The target is the THUMP domain of a probable tRNA sulfurtransferase from Acholeplasma laidlawii.

Target sequence: DEVIKQLGYVSGIHSFSYIYKTTKDIESIAQLAKEVIQKEVKLPTTFKIETKRTDKNYPLKSLEISQKVASLVLPSFDGLKVEVRNPETVLDIELRSEGTYIYVGK

Starting minibinder sequence: RRYLIIRFFDSSELRPHFRIKKEYDIDDLKEFKKELKKLSDNEKAKNVLEAVEILEKYPDVDIIIFFN

Modelled complex:
Amino acid sequence: DEVIKQLGYVSGIHSFSYIYKTTKDIESIAQLAKEVIQKEVKLPTTFKIETKRTDKNYPLKSLEISQKVASLVLPSFDGLKVEVRNPETVLDIELRSEGTYIYVGK
Amino acid sequence: RRYLIIRFFDSSELRPHFRIKKEYDIDDLKEFKKELKKLSDNEKAKNVLEAVEILEKYPDVDIIIFFN
Repeated sequence: DEVIKQLGYVSGIHSFSYIYKTTKDIESIAQLAKEVIQKEVKLPTTFKIETKRTDKNYPLKSLEISQKVASLVLPSFDGLKVEVRNPETVLDIELRSEGTYIYVGK
Repeated sequence: RRYLIIRFFDSSELRPHFRIKKEYDIDDLKEFKKELKKLSDNEKAKNVLEAVEILEKYPDVDIIIFFN
């Protein structure tokens, strides 16, 4: 990716990544997660959902969000297998006060 | 819709001049560049300006920037 290569030379950047954005509603998060897997992930794969929650007022904790989203995502794909210790694919959820970011680690 | 998120180290001094987090399109980047050039003696603003000048070359990429 040419833009990523060029940004790699810039001093002061902590990180950069491509992300997708949605609301904080669990069903919306799960729907976007399904779309991201469809677009970005080669099946079959082992996978884990990791959630970071910066909105302290959100009623679910990070593990609860991960578990609920996984339960909604798994039935849509025959080729997904949950693996917590050494997954081939990590789907990251960052739930913030302004919305939710989803990204795939490769 | 996919976004490129960029997080800058130790850049909190830039926050009073800009929103902490903001989505940027090409017109936003042009305005951001103008504001960053006003801070030309600030090394952190120079680093952000370098990134903005790269990002302007890719107008189809939607951008989110965080100052840490």

All structures and changes in binding described here are computed predictions, not measurements.

## Mutant 1: Ile5→Phe

In the Ile5→Phe mutant, predicted binding is weaker than in the starting design, which serves as the reference. Ile5, on the binder's first strand, pairs its backbone with target Ser17 and rests against Ser17, Ile19 and Tyr101. Phenylalanine keeps the backbone hydrogen bond but packs only against Ile19, suggesting that a branched aliphatic group fits here better than a broad ring.

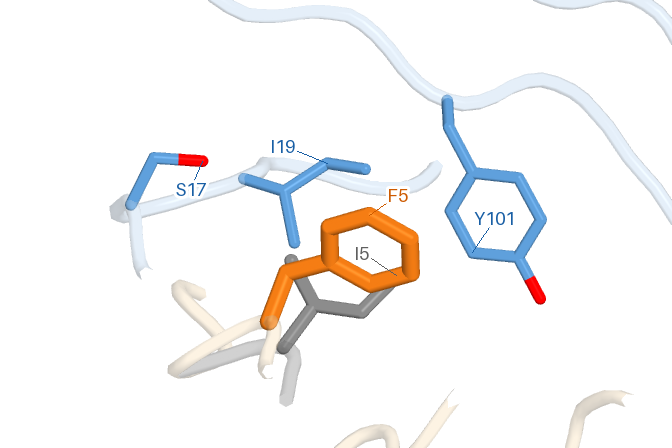
Ile5→Phe beside target Ser17, Ile19 and Tyr101, with the old side chain gray, the new one orange and target residues blue. These views use one predicted model apiece and draw its polar contacts as dashes; the text follows the consensus of the predictions, so the two can differ.

## Mutant 2: Arg1→Val and Lys57→Leu

Applied together, Arg1→Val and Lys57→Leu are predicted to be neutral for binding. Either residue at position 1 only grazes the target. Leu57, in the binder's third helix, cannot make lysine's hydrogen bond to target Gln6, so that bond appears dispensable.

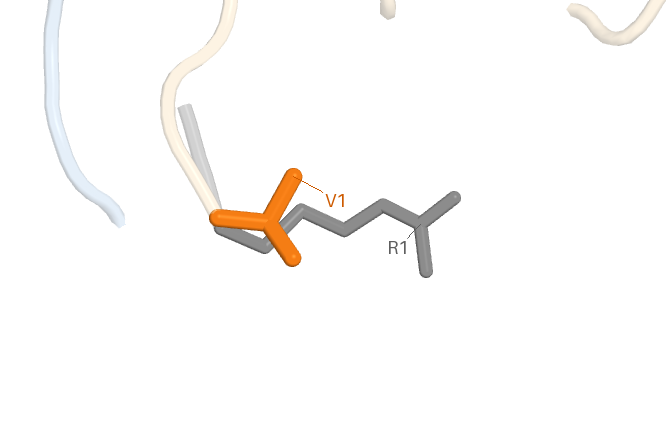
Arg1→Val, with no target residue near enough to draw.

## Mutant 3: Phe9→Lys and Phe66→Glu

The effect of Phe9→Lys with Phe66→Glu is to boost predicted binding, and this mutant becomes the reference. Phe66 lies against target Arg96 and Tyr101, whereas glutamate forms a salt bridge with Arg96. Lys9 keeps the backbone bond to target Gly12 and the packing against Gly12 and His14, but loses Ile13. Matching the arginine's charge is a plausible source of the gain, although neither mutation is tested alone.

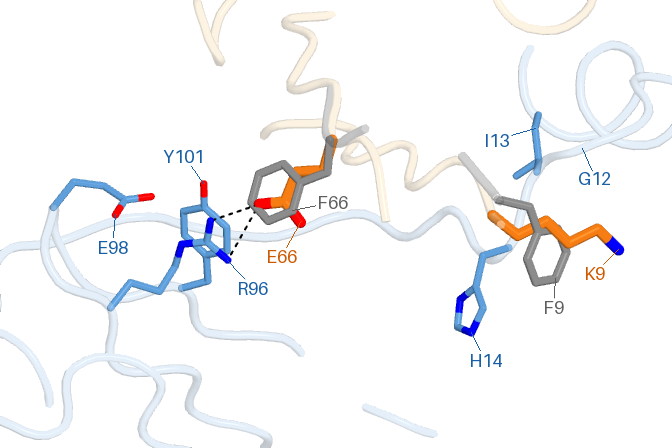
Phe9→Lys and Phe66→Glu with target Gly12, Ile13, His14, Arg96, Glu98 and Tyr101.

## Mutant 4: Arg2→Met and Asn68→His

Arg2→Met and Asn68→His seem inconsequential for modelled binding. Methionine covers target Tyr18 and Tyr20 as arginine does, implying that a long side chain serves here with or without charge. His68 gives up only a glancing contact with target His14.

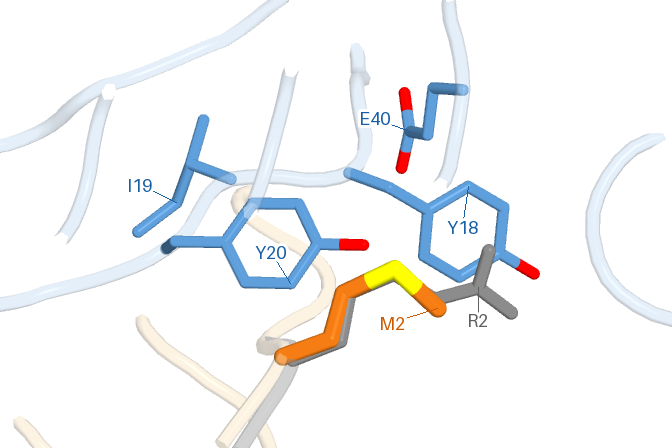
Arg2→Met beside target Tyr18, Ile19, Tyr20 and Glu40.

## Mutant 5: Ile20→Lys

With Ile20→Lys, predicted binding is stronger than in the reference, and the mutation is carried forward. Neither side chain at this loop position holds a steady contact with the target. Nearby, binder Glu23 switches its salt bridge from target Lys21 to Arg96 and gains a hydrogen bond to Tyr101, while approaching the like-charged Glu98. The benefit may be indirect, but the contacts do not establish its cause.

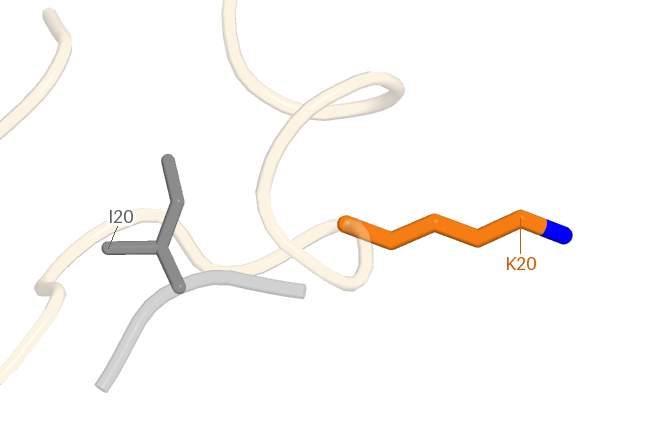
Ile20→Lys, with the old binder laid onto the new pose and no target residue near enough to draw.

## Mutant 6: Glu50→Ile and Val61→Ile

In this binder, Glu50→Ile and Val61→Ile are predicted to be neutral. Position 50 largely withdraws from target Val10, while Ile61 reaches target Val3, which the shorter valine does not. The two changes may offset each other. Binder Glu23 also returns to target Lys21 at no evident cost.

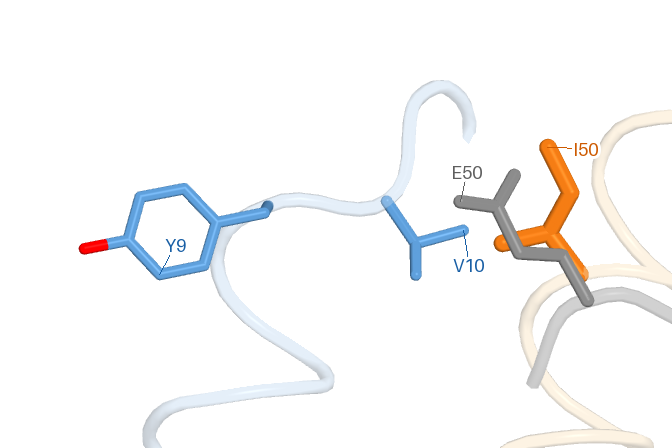
Glu50→Ile beside target Tyr9 and Val10.

## Mutant 7: Leu4→Met and Asp25→Thr

Together, Leu4→Met and Asp25→Thr reduce predicted binding. Methionine extends leucine's contact with target Tyr18 to Phe16 and Ser17, but neighbouring binder Ile5 loses target Ile19. Thr25 forfeits aspartate's salt bridge to target Lys21. Either disturbed strand packing or the missing charge pair could be responsible.

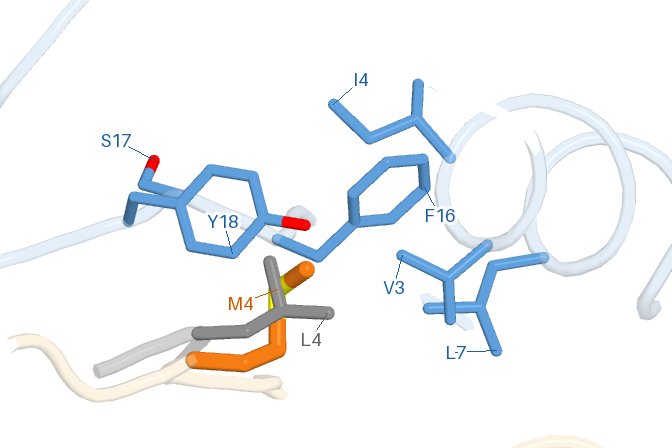
Leu4→Met among target Val3, Ile4, Leu7, Phe16, Ser17 and Tyr18.

## Mutant 8: Arg1→Gln and Tyr58→Phe

Placed in the reference, Arg1→Gln and Tyr58→Phe appear to make little difference to computed binding. Position 1 remains peripheral. Phe58 lacks tyrosine's hydrogen bond to target Gln6 but still lies against Glu2, Val3 and Gln6 on the target helix, so the ring seems sufficient without its hydroxyl.

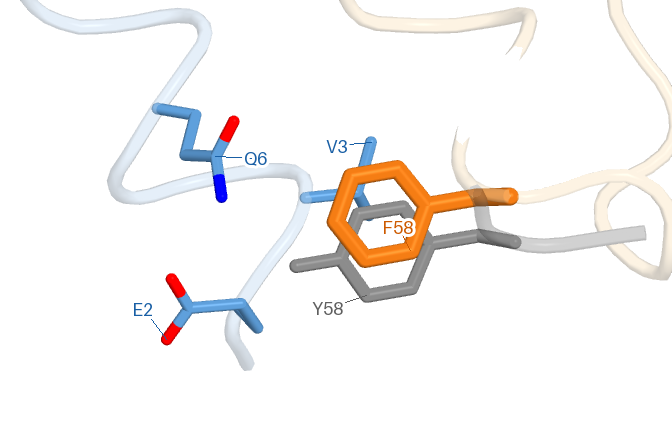
Tyr58→Phe beside target Glu2, Val3 and Gln6.

## Mutant 9: Tyr3→Asp and Asn47→Tyr

In the mutant carrying Tyr3→Asp and Asn47→Tyr, predicted binding is weaker than in the reference. Asp3 retains the contacts with target Ile19 and Lys21 and even adds a salt bridge to the latter, but binder Arg2 loses target Tyr20 and Glu40. Tyr47 packs against target Ser11 and Gly12 without asparagine's hydrogen bond to the Ser11 backbone. The new charge pair apparently cannot make up for what the two mutations remove.

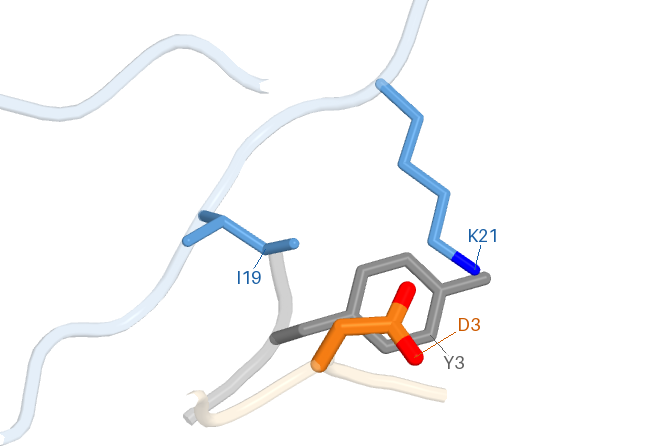
Tyr3→Asp beside target Ile19 and Lys21.

## Mutant 10: Arg1→Leu and Arg7→Tyr

Arg1→Leu with Arg7→Tyr is predicted to be detrimental to binding. Leu1 adds a backbone bond to target Lys21. Tyr7 preserves backbone pairing with target His14 and Ser15, but trades arginine's further hydrogen bonds to Ser15 and Ser17 for packing against Ser15. A rigid ring may suit this polar patch poorly.

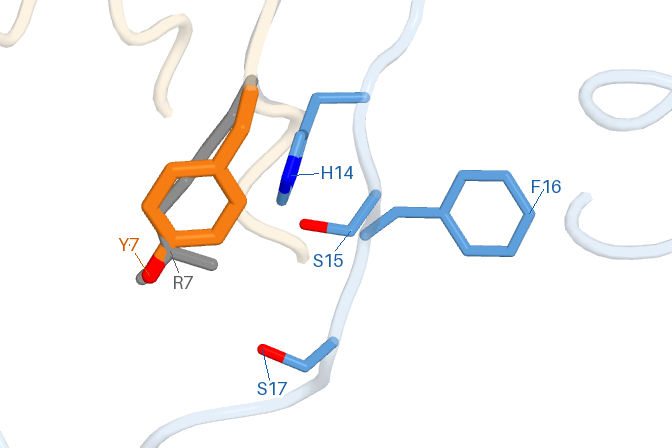
Arg7→Tyr beside target His14, Ser15, Phe16 and Ser17.

## Mutant 11: Lys21→Ser and Glu53→Leu

The binder mutations Lys21→Ser and Glu53→Leu slightly boost predicted binding, and both enter the reference. Ser21, on the second strand, makes a hydrogen bond to target Arg96, where lysine has no lasting contact. Position 53 stays off the interface. Removing a positive charge near Arg96 may help, though the serine's share is not isolated.

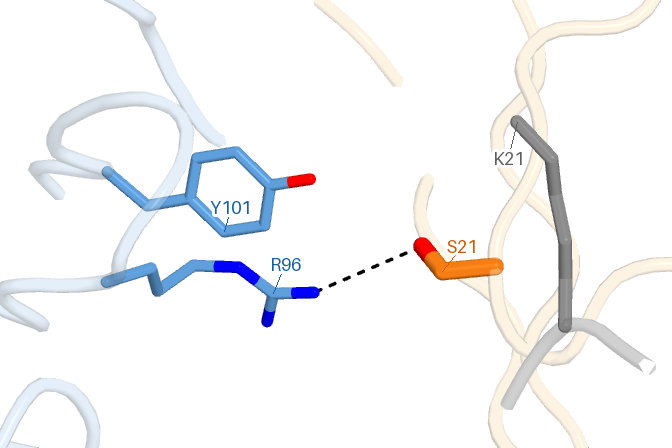
Lys21→Ser near target Arg96 and Tyr101, with the old binder laid onto the new pose.

## Mutant 12: Arg7→Asn and Ala51→Met

Arg7→Asn and Ala51→Met together seem unfavorable to modelled binding. In the current reference, Arg7 forms a salt bridge with target Glu94, despite lying near the positive Arg96. Asparagine keeps only the backbone pairing, and binder Lys9 loses its backbone bond to target Gly12. Met51 meets target Val10 more fully than alanine does, apparently without compensating.

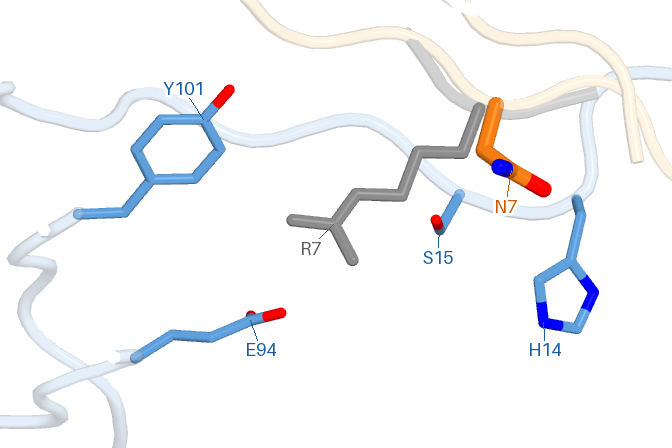
Arg7→Asn with target His14, Ser15, Glu94 and Tyr101.

## Mutant 13: Arg7→His and Ile54→Phe

With Arg7→His and Ile54→Phe, predicted binding is far weaker than in the reference. His7 leans on target His14 and lacks the bridge to Glu94. Phe54 still touches target Gln6 but exchanges Leu7 for Val10, while binder Lys57 and Tyr58 lose their hydrogen bonds to Gln6. Disturbing strand and helix contacts at once may explain the size of the loss.

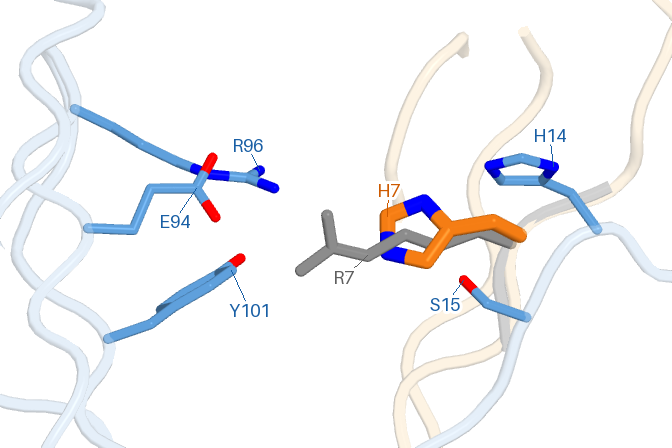
Arg7→His with target His14, Ser15, Glu94, Arg96 and Tyr101.

## Mutant 14: Lys9→Gln and Asn47→Leu

Applied to this binder, Lys9→Gln and Asn47→Leu are predicted to harm binding. Gln9 keeps the backbone bond to target Gly12 and the contact with His14, but no longer packs against Gly12. Leu47 touches target Ser11 as asparagine does, though with a nonpolar side chain. These modest changes do not single out a cause.

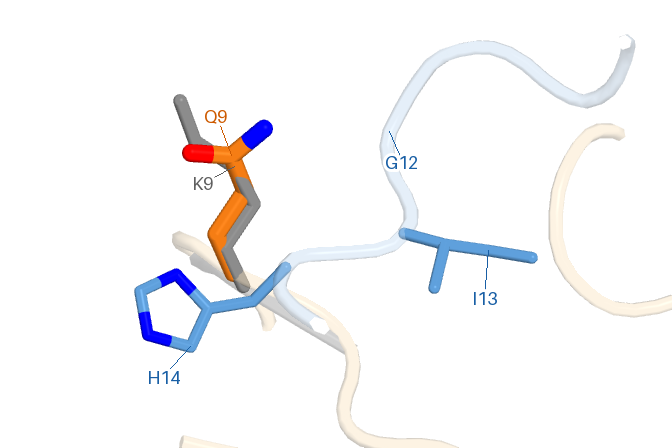
Lys9→Gln beside target Gly12, Ile13 and His14.

## Mutant 15: Arg7→Lys and Val61→Pro

Arg7→Lys and Val61→Pro essentially leave predicted binding as it is. Lys7 keeps the backbone pairing and stays near target Arg96, replacing the Glu94 bridge with a hydrogen bond and packing against Tyr103. Neither residue at position 61 engages the target. A long, positive side chain at position 7 may therefore matter more than a particular salt bridge.

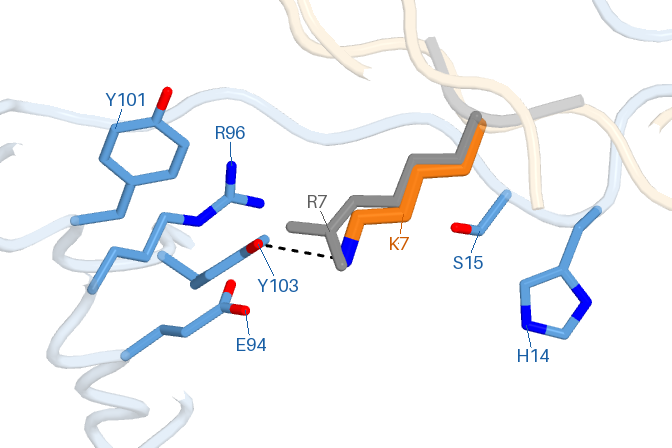
Arg7→Lys with target His14, Ser15, Glu94, Arg96, Tyr101 and Tyr103.

## Mutant 16: Leu4→Met and Tyr58→Phe

Placed in the reference, Leu4→Met and Tyr58→Phe appear highly unfavorable to computed binding. The binder shifts, and Met4 loses leucine's contacts with target Val3, Ser17 and Tyr18. Binder Arg2 leaves target Tyr18 and Tyr20, and binder Tyr3 loses its backbone bond to Ile19. Phe58 again sheds only the bond to target Gln6, a change tolerated in mutant 8. Suspicion thus falls on methionine, although it is never tested alone.

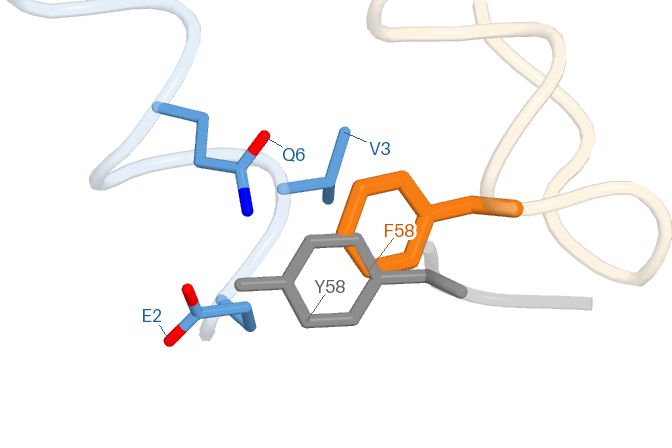
Tyr58→Phe with target Glu2, Val3 and Gln6.

## Mutant 17: Arg7→Asn

With Arg7→Asn alone, predicted binding is weaker than in the reference. Backbone pairing with target His14 and Ser15 survives, but the Glu94 bridge disappears and binder Ile5 stops packing against target Ser17. This isolates a cost at position 7, consistent with a need for reach and positive charge.

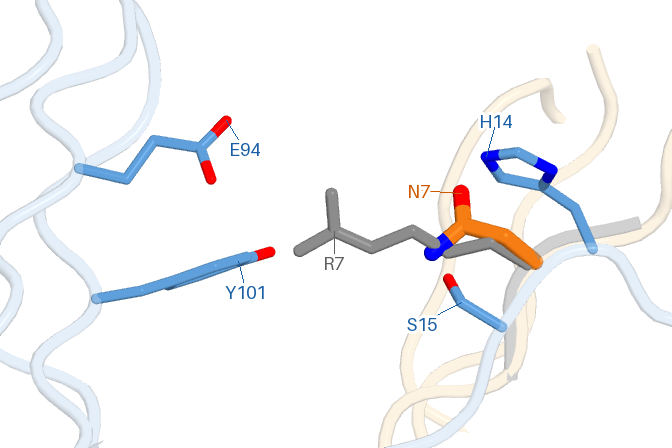
Arg7→Asn beside target His14, Ser15, Glu94 and Tyr101.

## Mutant 18: Tyr3→Phe

Tyr3→Phe is predicted to be neutral for binding. Phenylalanine preserves the backbone bond to target Ile19 and the packing against Ile19 and Lys21. Either ring can cover the hydrocarbon parts of these side chains, and the hydroxyl seems to add little.

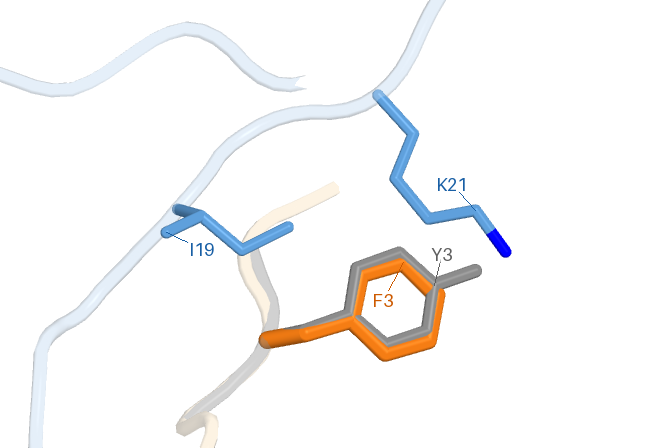
Tyr3→Phe beside target Ile19 and Lys21.

## Mutant 19: Ile64→Leu

Ile64→Leu probably reduces predicted binding. Ile64, on the binder's third strand, only brushes target Ile19, Lys21 and Tyr101. Leucine settles against Ile19, while binder Tyr3 and Ile5 lose packing against target Ile19 and Ser17, respectively. The new contact may come at the first strand's expense.

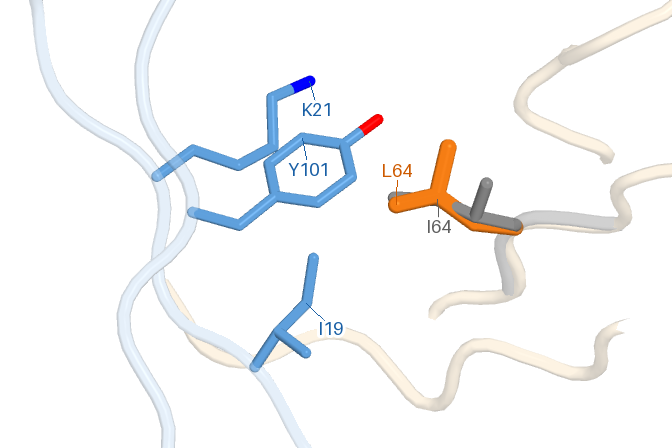
Ile64→Leu near target Ile19, Lys21 and Tyr101.

## What the target asks of a binder

The best design is mutant 11, which carries Phe9→Lys, Ile20→Lys, Lys21→Ser, Glu53→Leu and Phe66→Glu. Its predicted binding is far better than that of the starting design, and its interface is modelled with confidence.

Final sequence: RRYLIIRFKDSSELRPHFRKSKEYDIDDLKEFKKELKKLSDNEKAKNVLEAVLILEKYPDVDIIIEFN

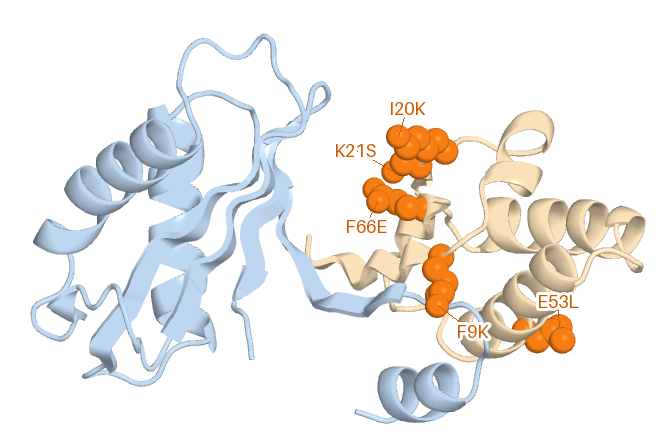
The final complex, with the target pale blue, the binder pale orange and side chains that differ from the start as orange spheres.

The predictions favor a binder whose first strand and following loop pair, backbone to backbone, with the target between Gly12 and Ile19. Along this stretch they favor an aromatic ring at position 3, leucine at 4, isoleucine at 5, arginine or lysine at 7, and probably lysine at 9. Binder Ile54 and a ring at 58 cover the target helix, while Asn47 meets target Ser11. Opposite target Arg96, the better designs place acidic or small polar groups, Glu66 and Ser21, each introduced alongside another mutation. Lysine is preferred to isoleucine at binder position 20, even without direct contact.

The clearest things to avoid are phenylalanine at 5 and asparagine at 7, with leucine at 64 a probable liability. Paired mutations also cast doubt on aspartate at 3, methionine at 4, rings at 7 or 54, and large hydrophobic residues at 47. Overall, the predictions favor preserving the packing of the paired strand while adjusting charge and polarity around it.